Minibinder design against IscR

A phenylalanine just after the opening methionine of IscR marks one side of a site built mostly from helices, where nonpolar patches lie among charged side chains. The target is this HTH-type transcriptional regulator from the Chryseobacterium group, and the binder has 63 residues in three helices. All structures and binding outcomes here come from computation, with no experiment behind them.

Target sequence: MFSKSCEYGIRAAIYVAKHSRNNHKVSLIEVAKHTDSPPAFMAKILQKLTKTEILSSLKGPTGGFFITEEHLNTISLLSIVLAIDGDGIFENCTLGLRRCDGQKPCPMHFNFRKIREEMRETLSNTSLKLLAEEVSDGITFLKR

Starting binder: NNSSKQKLMRRLVILFIIAGIFLDFSDEELDRLAEEAYEQAKSDEEFVEIFKELLREAVKERN

Folding the sequences together gives this model.
């Protein structure tokens, strides 16, 4: 569905958002550990998210990465995807749909085609705050 | 209406994100569960609910 870089970026953004809601800043090492990523790889992802102003960073012993309350409410999931992968994700039909062929028939093509056509709008309408809340609630439901 | 449909689409996208990114379901597993939900569902709303329940069952089998 998403590229590996985008998957790690989404994981990182949700992790930082969760802690920012509690007024906690997180270090590169904490983010890399949480996402099960080599720190050098995660540093590259966090740089992309900071460059596009999705994340903020503060130096010093009380510093780290965080998301402002304003950005929690205004930054969209689409912004994260674009910061890491650009527009190509929507051109290659990579979101949740496989190529329909004779070995893997796609009886859901009609429904997945509609989802794909609306995917860009859905990603743009999903704030980072909403994403963090919905992911947490959804994981709890799926594990009960 | 369009607001209700948008909420439904957002729920579906979030389920794919949770399953694929956070619970490490493969695209093939997600496609199979979606196909099963489609076969049972009579509406888009029912499709999302059945897909969510199939995911929950699959998560339980992993634990």
């Amino acid at each position: 569905m998403f590229s590996k870089s985008c998957e790690y970026g989404i994981r990182a953004a949700i992790y930082v958002a969760k802690h920012s809601r509690n007024n906690h800043k997180v270090s590169l090492i904490e983010v890399a550990k949480h996402t099960d990523s080599p720190p050098a790889f995660m540093a590259k992802i966090l740089q992309k998210l900071t460059k596009t102003e999705i994340l903020s960073s503060l130096k010093g012993p009380t510093g780290g990465f965080f998301i402002t309350e304003e950005h929690l409410n205004t930054i969209s999931l689409l912004s994260i995807v674009l910061a890491i992968d650009g527009d190509g994700i929507f051109e290659n039909c990579t979101l949740g749909l496989r190529r329909c062929d004779g070995q893997k028939p796609c009886p859901m093509h009609f429904n997945f085609r509609k989802i794909r056509e609306e995917m860009r709008e859905t990603l743009s309408n999903t704030s980072l705050k909403l994403l963090a809340e919905e992911v947490s609630d959804g994981i709890t439901f799926l594990k009960r | 209406n369009n607001s209700s449909k948008q909420k439904l689409m957002r729920r579906l996208v979030i389920l794919f994100i949770i399953a694929g990114i956070f619970l490490d379901f493969s695209d093939e597993e997600l496609d199979r569960l979606a196909e099963e939900a489609y076969e049972q569902a009579k509406s888009d709303e029912e499709f999302v609910e059945i897909f969510k329940e199939l995911l929950r069952e699959a998560v339980k089998e992993r634990n």

Binder helix 1 makes most of the initial contacts, while helix 2 reaches target Pro107 and helix 3 meets the target's C-terminal tail. Replacements are always in the binder, and each design is compared with the parent sequence, meaning the best one so far.

The binder bearing R10Y, F16K, A34V and R56F is predicted to stick about as well as the parent sequence, which stays. Tyr10 adds a hydrogen bond to target Glu134, and Val34 reaches target Leu97. Lys16 trades target Phe112 for a hydrogen bond to the Leu95 backbone, and Phe56 loses target Phe141. The pose shifts too, so gains and losses may cancel.

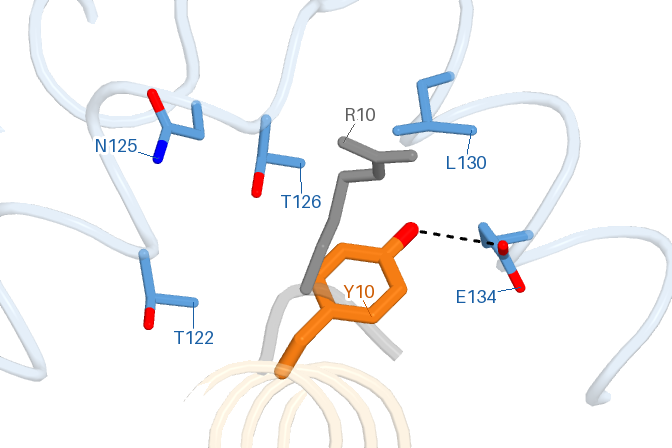
R10Y near target Thr122, Thr126, Leu130 and Glu134, with the old side chain gray, the new one orange and target residues blue. Each close-up shows one of several predicted models, with close polar atoms joined by dashes; the discussion ignores those that don't recur across predictions.

F16V probably makes little difference to binding and is not kept. The smaller valine still touches target Met1 but loses Phe112, suggesting that this aromatic contact is dispensable in the starting binder.

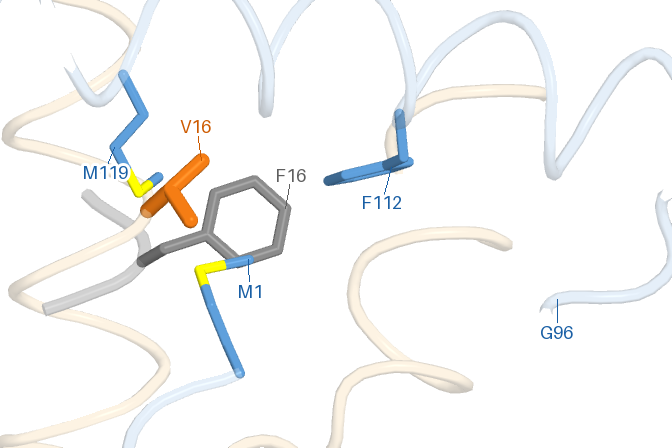
F16V with target Met1, Gly96, Phe112 and Met119.

Consider F16W, D31N, E35Q and D44K. Predicted affinity is neither raised nor lowered, and the parent sequence stands. Trp16 exchanges target Phe112 for Leu95, Asn31 moves from target Arg98 to Gly96, and Gln35 hydrogen-bonds to the Arg98 backbone. Charge reversal at binder position 44 removes a salt bridge to target Lys114, with no evident net cost.

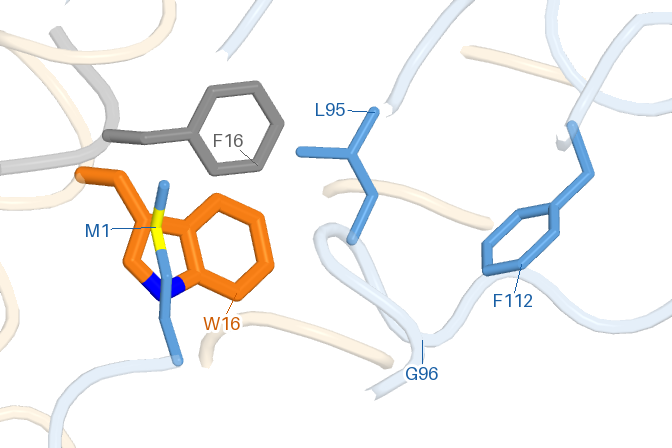
F16W with target Met1, Leu95, Gly96 and Phe112.

For the Q6H, F22Q, D27E and A34M variant, we'd expect binding on par with the parent sequence, which is retained. Gln22 holds target Val135 and Ile139 but loses Arg11 and Ile14, and His6 touches target Glu121 without the former hydrogen bond. New contacts from Glu27 to target Gly96 and Met34 to target Leu97 may compensate.

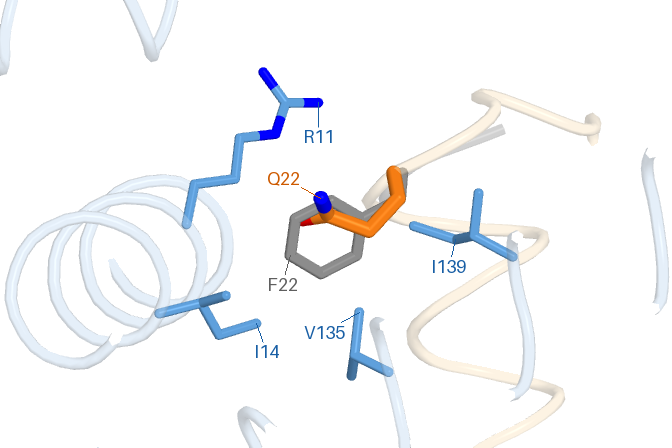
F22Q with target Arg11, Ile14, Val135 and Ile139.

Modelled binding after K5Y, I18F, A34I and L55I deteriorates, and the set is dropped. No reliable pose emerges. In the parent sequence, binder Ile18 fits against target Val135, Gly138 and Ile139, where a rigid ring may be too bulky, though any of the four replacements could be responsible.

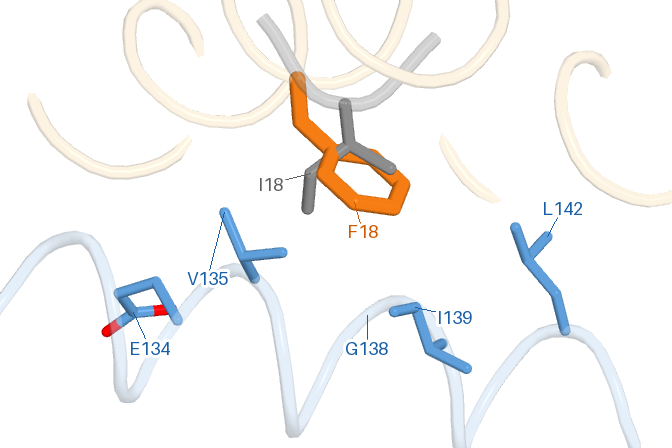
I18F with target Val135, Gly138, Ile139 and Leu142.

The mutant with K5Y, I14A, E28A and Y38F has diminished predicted binding and is also discarded. Its placement on the target is uncertain. Alanine could shorten the reach of binder position 14 toward target Glu134, while phenylalanine keeps the ring that meets target Pro107. K5Y is shared with the previous design, so it is another suspect.

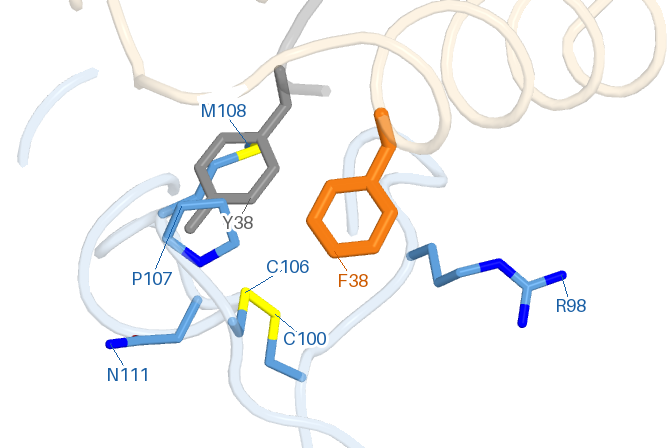
Y38F with target Arg98, Cys106, Pro107 and Met108.

The binder bearing E53R is expected to stick as well as the parent sequence and is not adopted. Glu53 only grazes target Phe141, and arginine finds no lasting partner. Binder Arg56 gains a hydrogen bond to the Phe141 backbone, but charge at this peripheral position seems to matter little.

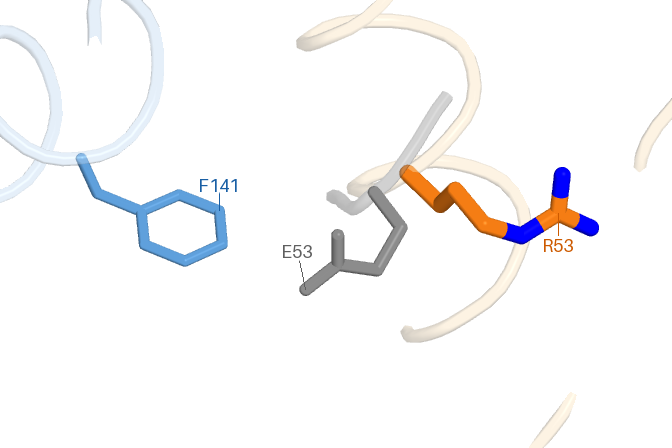
E53R with target Phe141.

Together, Q6I, M9H, I18R and R56K probably impair binding severely, and none is kept. The complex cannot be modelled with confidence. Ile6 cannot repeat glutamine's hydrogen bond to target Glu121, and Arg18 would bring a long, charged side chain to the nonpolar patch at target Val135 and Ile139. Either is a plausible cause.

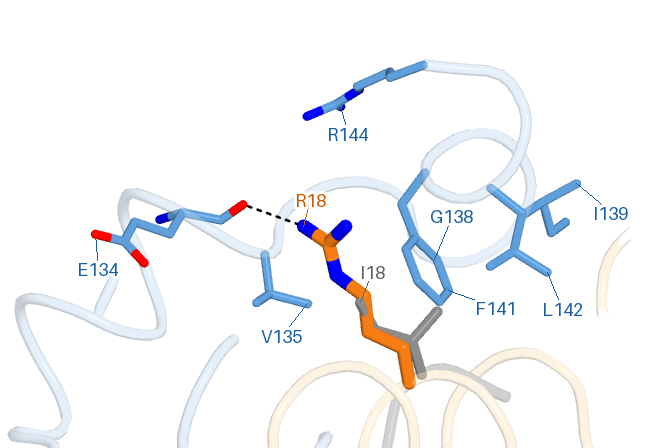
I18R with target Glu134, Val135, Gly138 and Ile139.

Consider R10K with E28V. Computed affinity is essentially level, leaving the parent sequence in place. Lys10 gives up target Thr122 and Thr126, keeps Leu130 and hydrogen-bonds to the Asn125 backbone, apparently an even exchange. Neither residue at binder position 28 makes a regular contact.

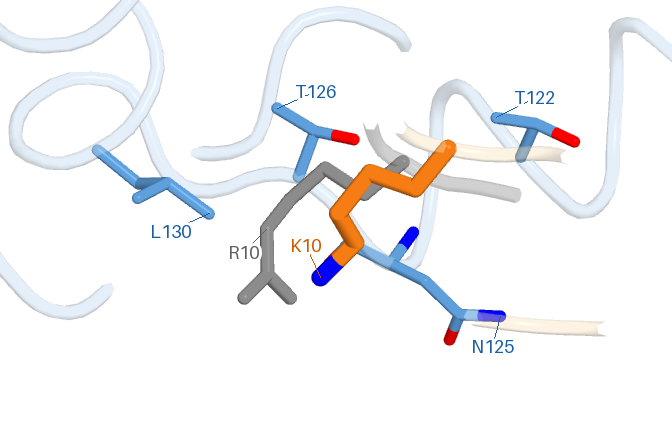
R10K with target Thr122, Asn125, Thr126 and Leu130.

For the K5E and A34L variant, we'd expect binding to match the parent sequence, which again stays. Glu5 turns a like-charge encounter with target Lys114 into a salt bridge, while Leu34 only brushes target Leu95 and Phe112. The bridge may add little because water competes for surface charges.

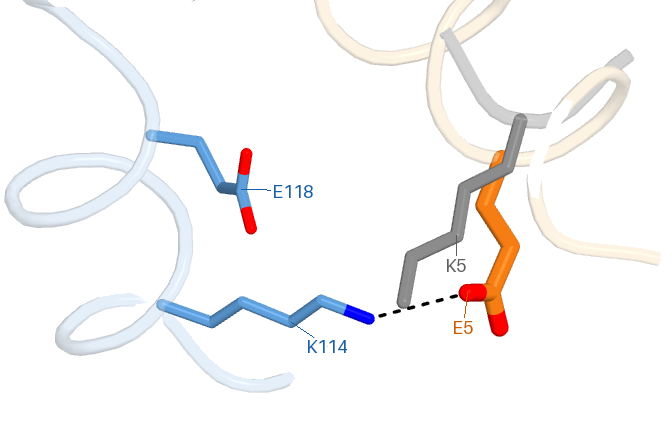
K5E with target Lys114 and Glu118.

Predicted binding after E35F improves, and this design becomes the parent sequence. Glu35 makes only glancing contact with target Pro107 and Met108, and Phe35 has no consistent partner in this model. Removing a charge beside a nonpolar patch may help, but the contacts do not explain the gain.

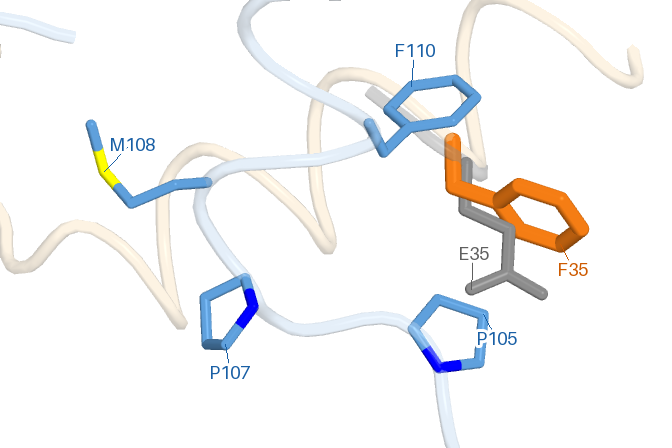
E35F with target Pro105, Pro107, Met108 and Phe110.

The mutant with V13L and I21M shows enhanced modelled binding, and both replacements are carried forward. Leu13 keeps target Thr122, and Met21 keeps target Glu7, Ile10 and Arg11. Each also reaches target Phe2, which neither touches in the preceding parent sequence. Longer nonpolar side chains likely enclose that ring better, although their shares cannot be separated.

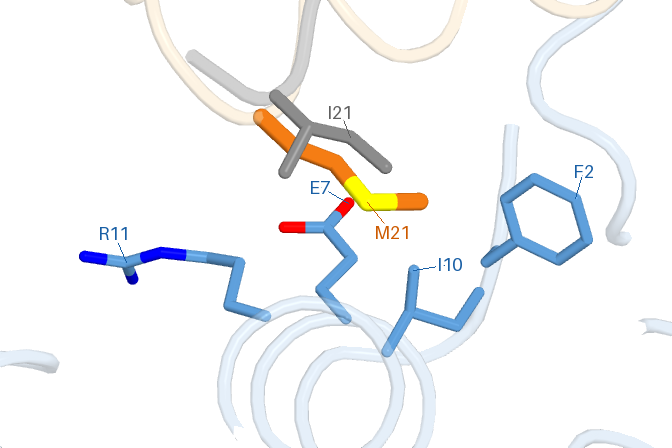
I21M with target Phe2, Glu7, Ile10 and Arg11.

The binder bearing R10G and F47L is predicted to stick worse than the parent sequence and is set aside. Gly10 loses target Leu130 and scarcely meets Thr126, while Leu47 loses target Asn111. Binder Ile14 picks up Thr126 and Leu130, but contacts with target Ile115 and Phe112 disappear elsewhere. Glycine may also destabilize helix 1.

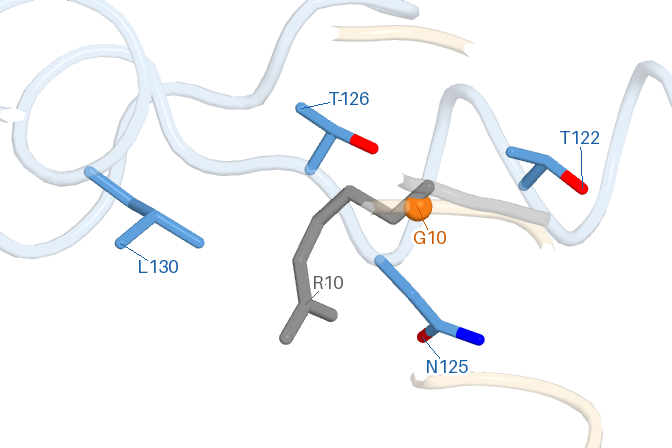
R10G with target Thr122, Asn125, Thr126 and Leu130.

L12H probably impairs binding, so leucine stays. Binder Leu12 rests against target Ile115, whereas histidine meets Met108 instead. Binder Phe16 also loses target Phe112, and binder Asp44 loses its salt bridge to target Lys114. A polar ring seems to fit this nonpolar spot poorly and unsettle its neighbors.

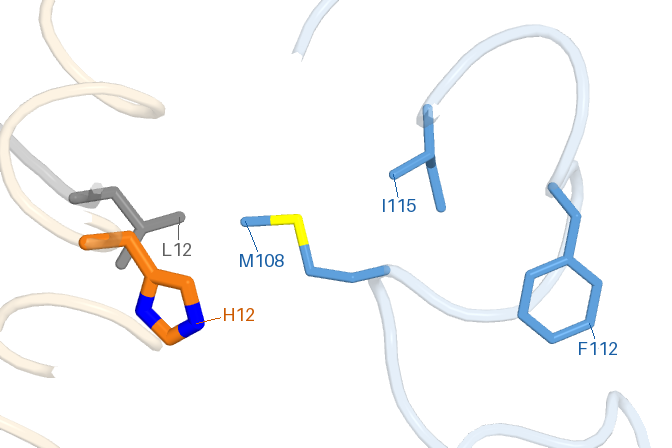
L12H with target Met108, Phe112 and Ile115.

Consider Q6S, L13F, F16I and R56V. Predicted affinity is sharply lowered, and the parent sequence is unchanged. Phe13 leaves target Phe2 for Ile115 and Met119, while Ile16 keeps target Met1 but loses Met108, Phe112 and Ile115. Ser6 and Val56 lose hydrogen bonds to target Glu121 and the Arg144 backbone, respectively. Since F16V is tolerated earlier, the smaller residue at position 16 may not be the whole cause.

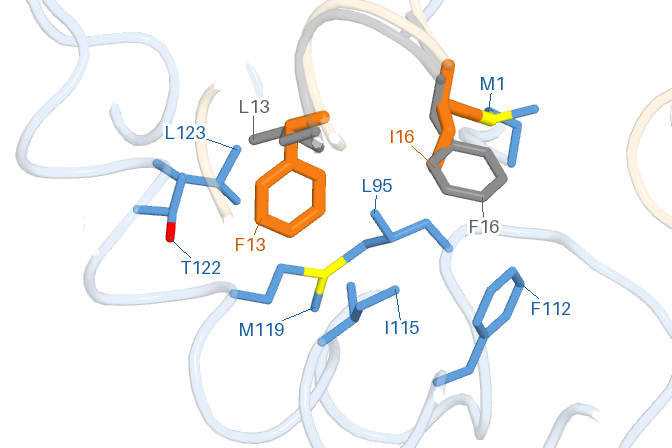
L13F and F16I with target Met1, Phe112, Ile115, Met119 and Thr122.

For the I14N, F16Y, D44E and F47Y variant, we'd expect far weaker binding than for the parent sequence, which is kept. No dependable pose is available to explain it. Asn14 puts a polar residue that favors helices poorly into the main contact helix, and the hydroxyl of Tyr16 may suit the nonpolar surroundings of target Met108 and Ile115 badly.

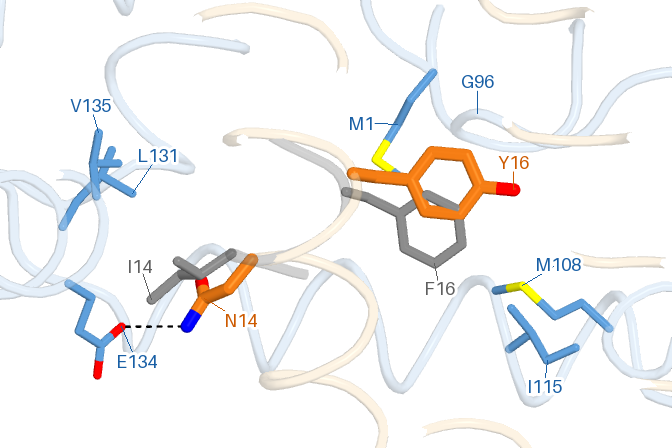
F16Y and I14N with target Met1, Met108, Ile115, Leu131 and Glu134.

Computed binding after K7R, M9L, R10Q and I18T improves, and all four enter the parent sequence. Arg7 forms a salt bridge with target Glu134 where lysine has no regular partner. Gln10 hydrogen-bonds to target Thr126 and the Asn125 backbone, and Leu9 lies against target Glu118 rather than Lys114. The compact Thr18 keeps target Gly138 and Ile139 but loses Val135. The new polar pairings may account for the gain, though none is tested alone.

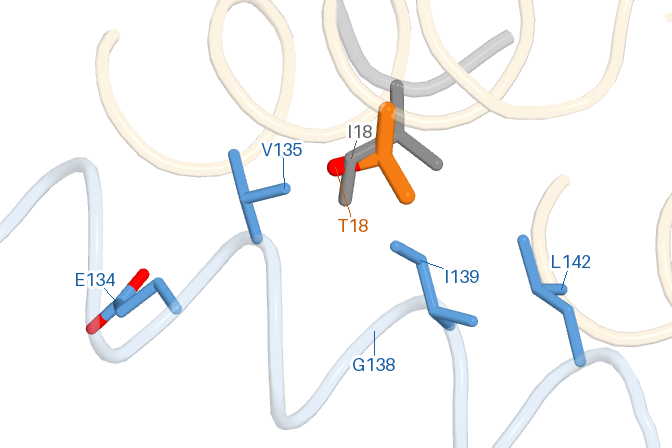
I18T with target Glu134, Val135, Gly138 and Ile139.

Mutant Q6K has about the same predicted binding as the parent sequence and is not taken up. Lysine forms a salt bridge with target Glu121 but gives up glutamine's hydrogen bonds to target Glu118 and Thr122. The two polar arrangements appear comparable.

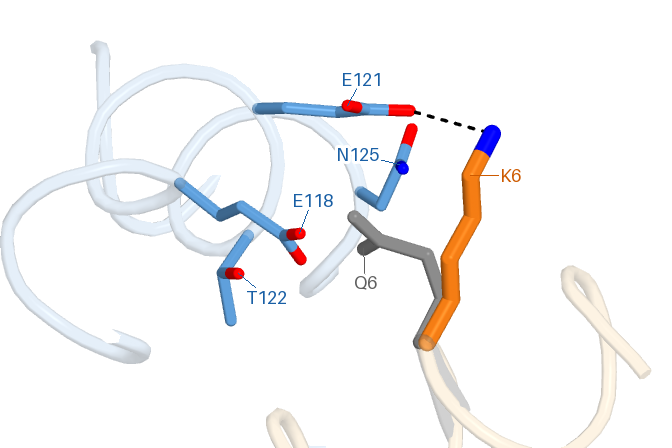
Q6K with target Glu118, Glu121, Thr122 and Asn125.

The best design carries K7R, M9L, R10Q, V13L, I18T, I21M and E35F. It is predicted to bind far better than the starting binder, with a confidently modelled interface in which binder Phe35 now lies against target Pro107.

Final binder: NNSSKQRLLQRLLILFITAGMFLDFSDEELDRLAFEAYEQAKSDEEFVEIFKELLREAVKERN

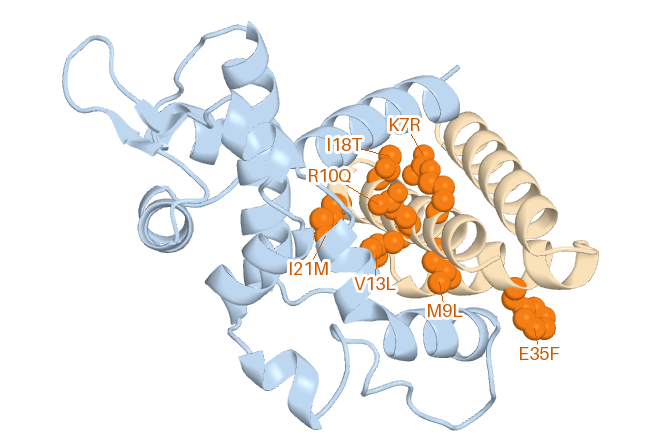
The final complex, with the target pale blue, the binder pale orange and side chains that differ from the start as orange spheres.

The predictions favor a helix 1 with nonpolar Leu13, Ile17 and Met21 around target Phe2, supported by Phe16 against target Met1, Met108 and Phe112. Binder position 12 prefers leucine to histidine, and position 14 is safest as isoleucine. Position 18 appears to suit a compact residue, threonine or isoleucine, beside target Gly138 and Ile139. At the polar edge, the favored arrangement has hydrogen-bonding side chains at binder positions 6 and 10, with Arg7 paired to target Glu134. Helix 2 offers aromatic Phe35 and Tyr38 to target Pro107, and helix 3 covers target Phe141 and Leu142.

The predictions argue against histidine at binder position 12 and, less certainly because they come in combinations, tyrosine at 5, glycine at 10, phenylalanine at 13, alanine or asparagine at 14, and phenylalanine or arginine at 18. Adding a salt bridge at position 5 or 6 brings no clear predicted benefit.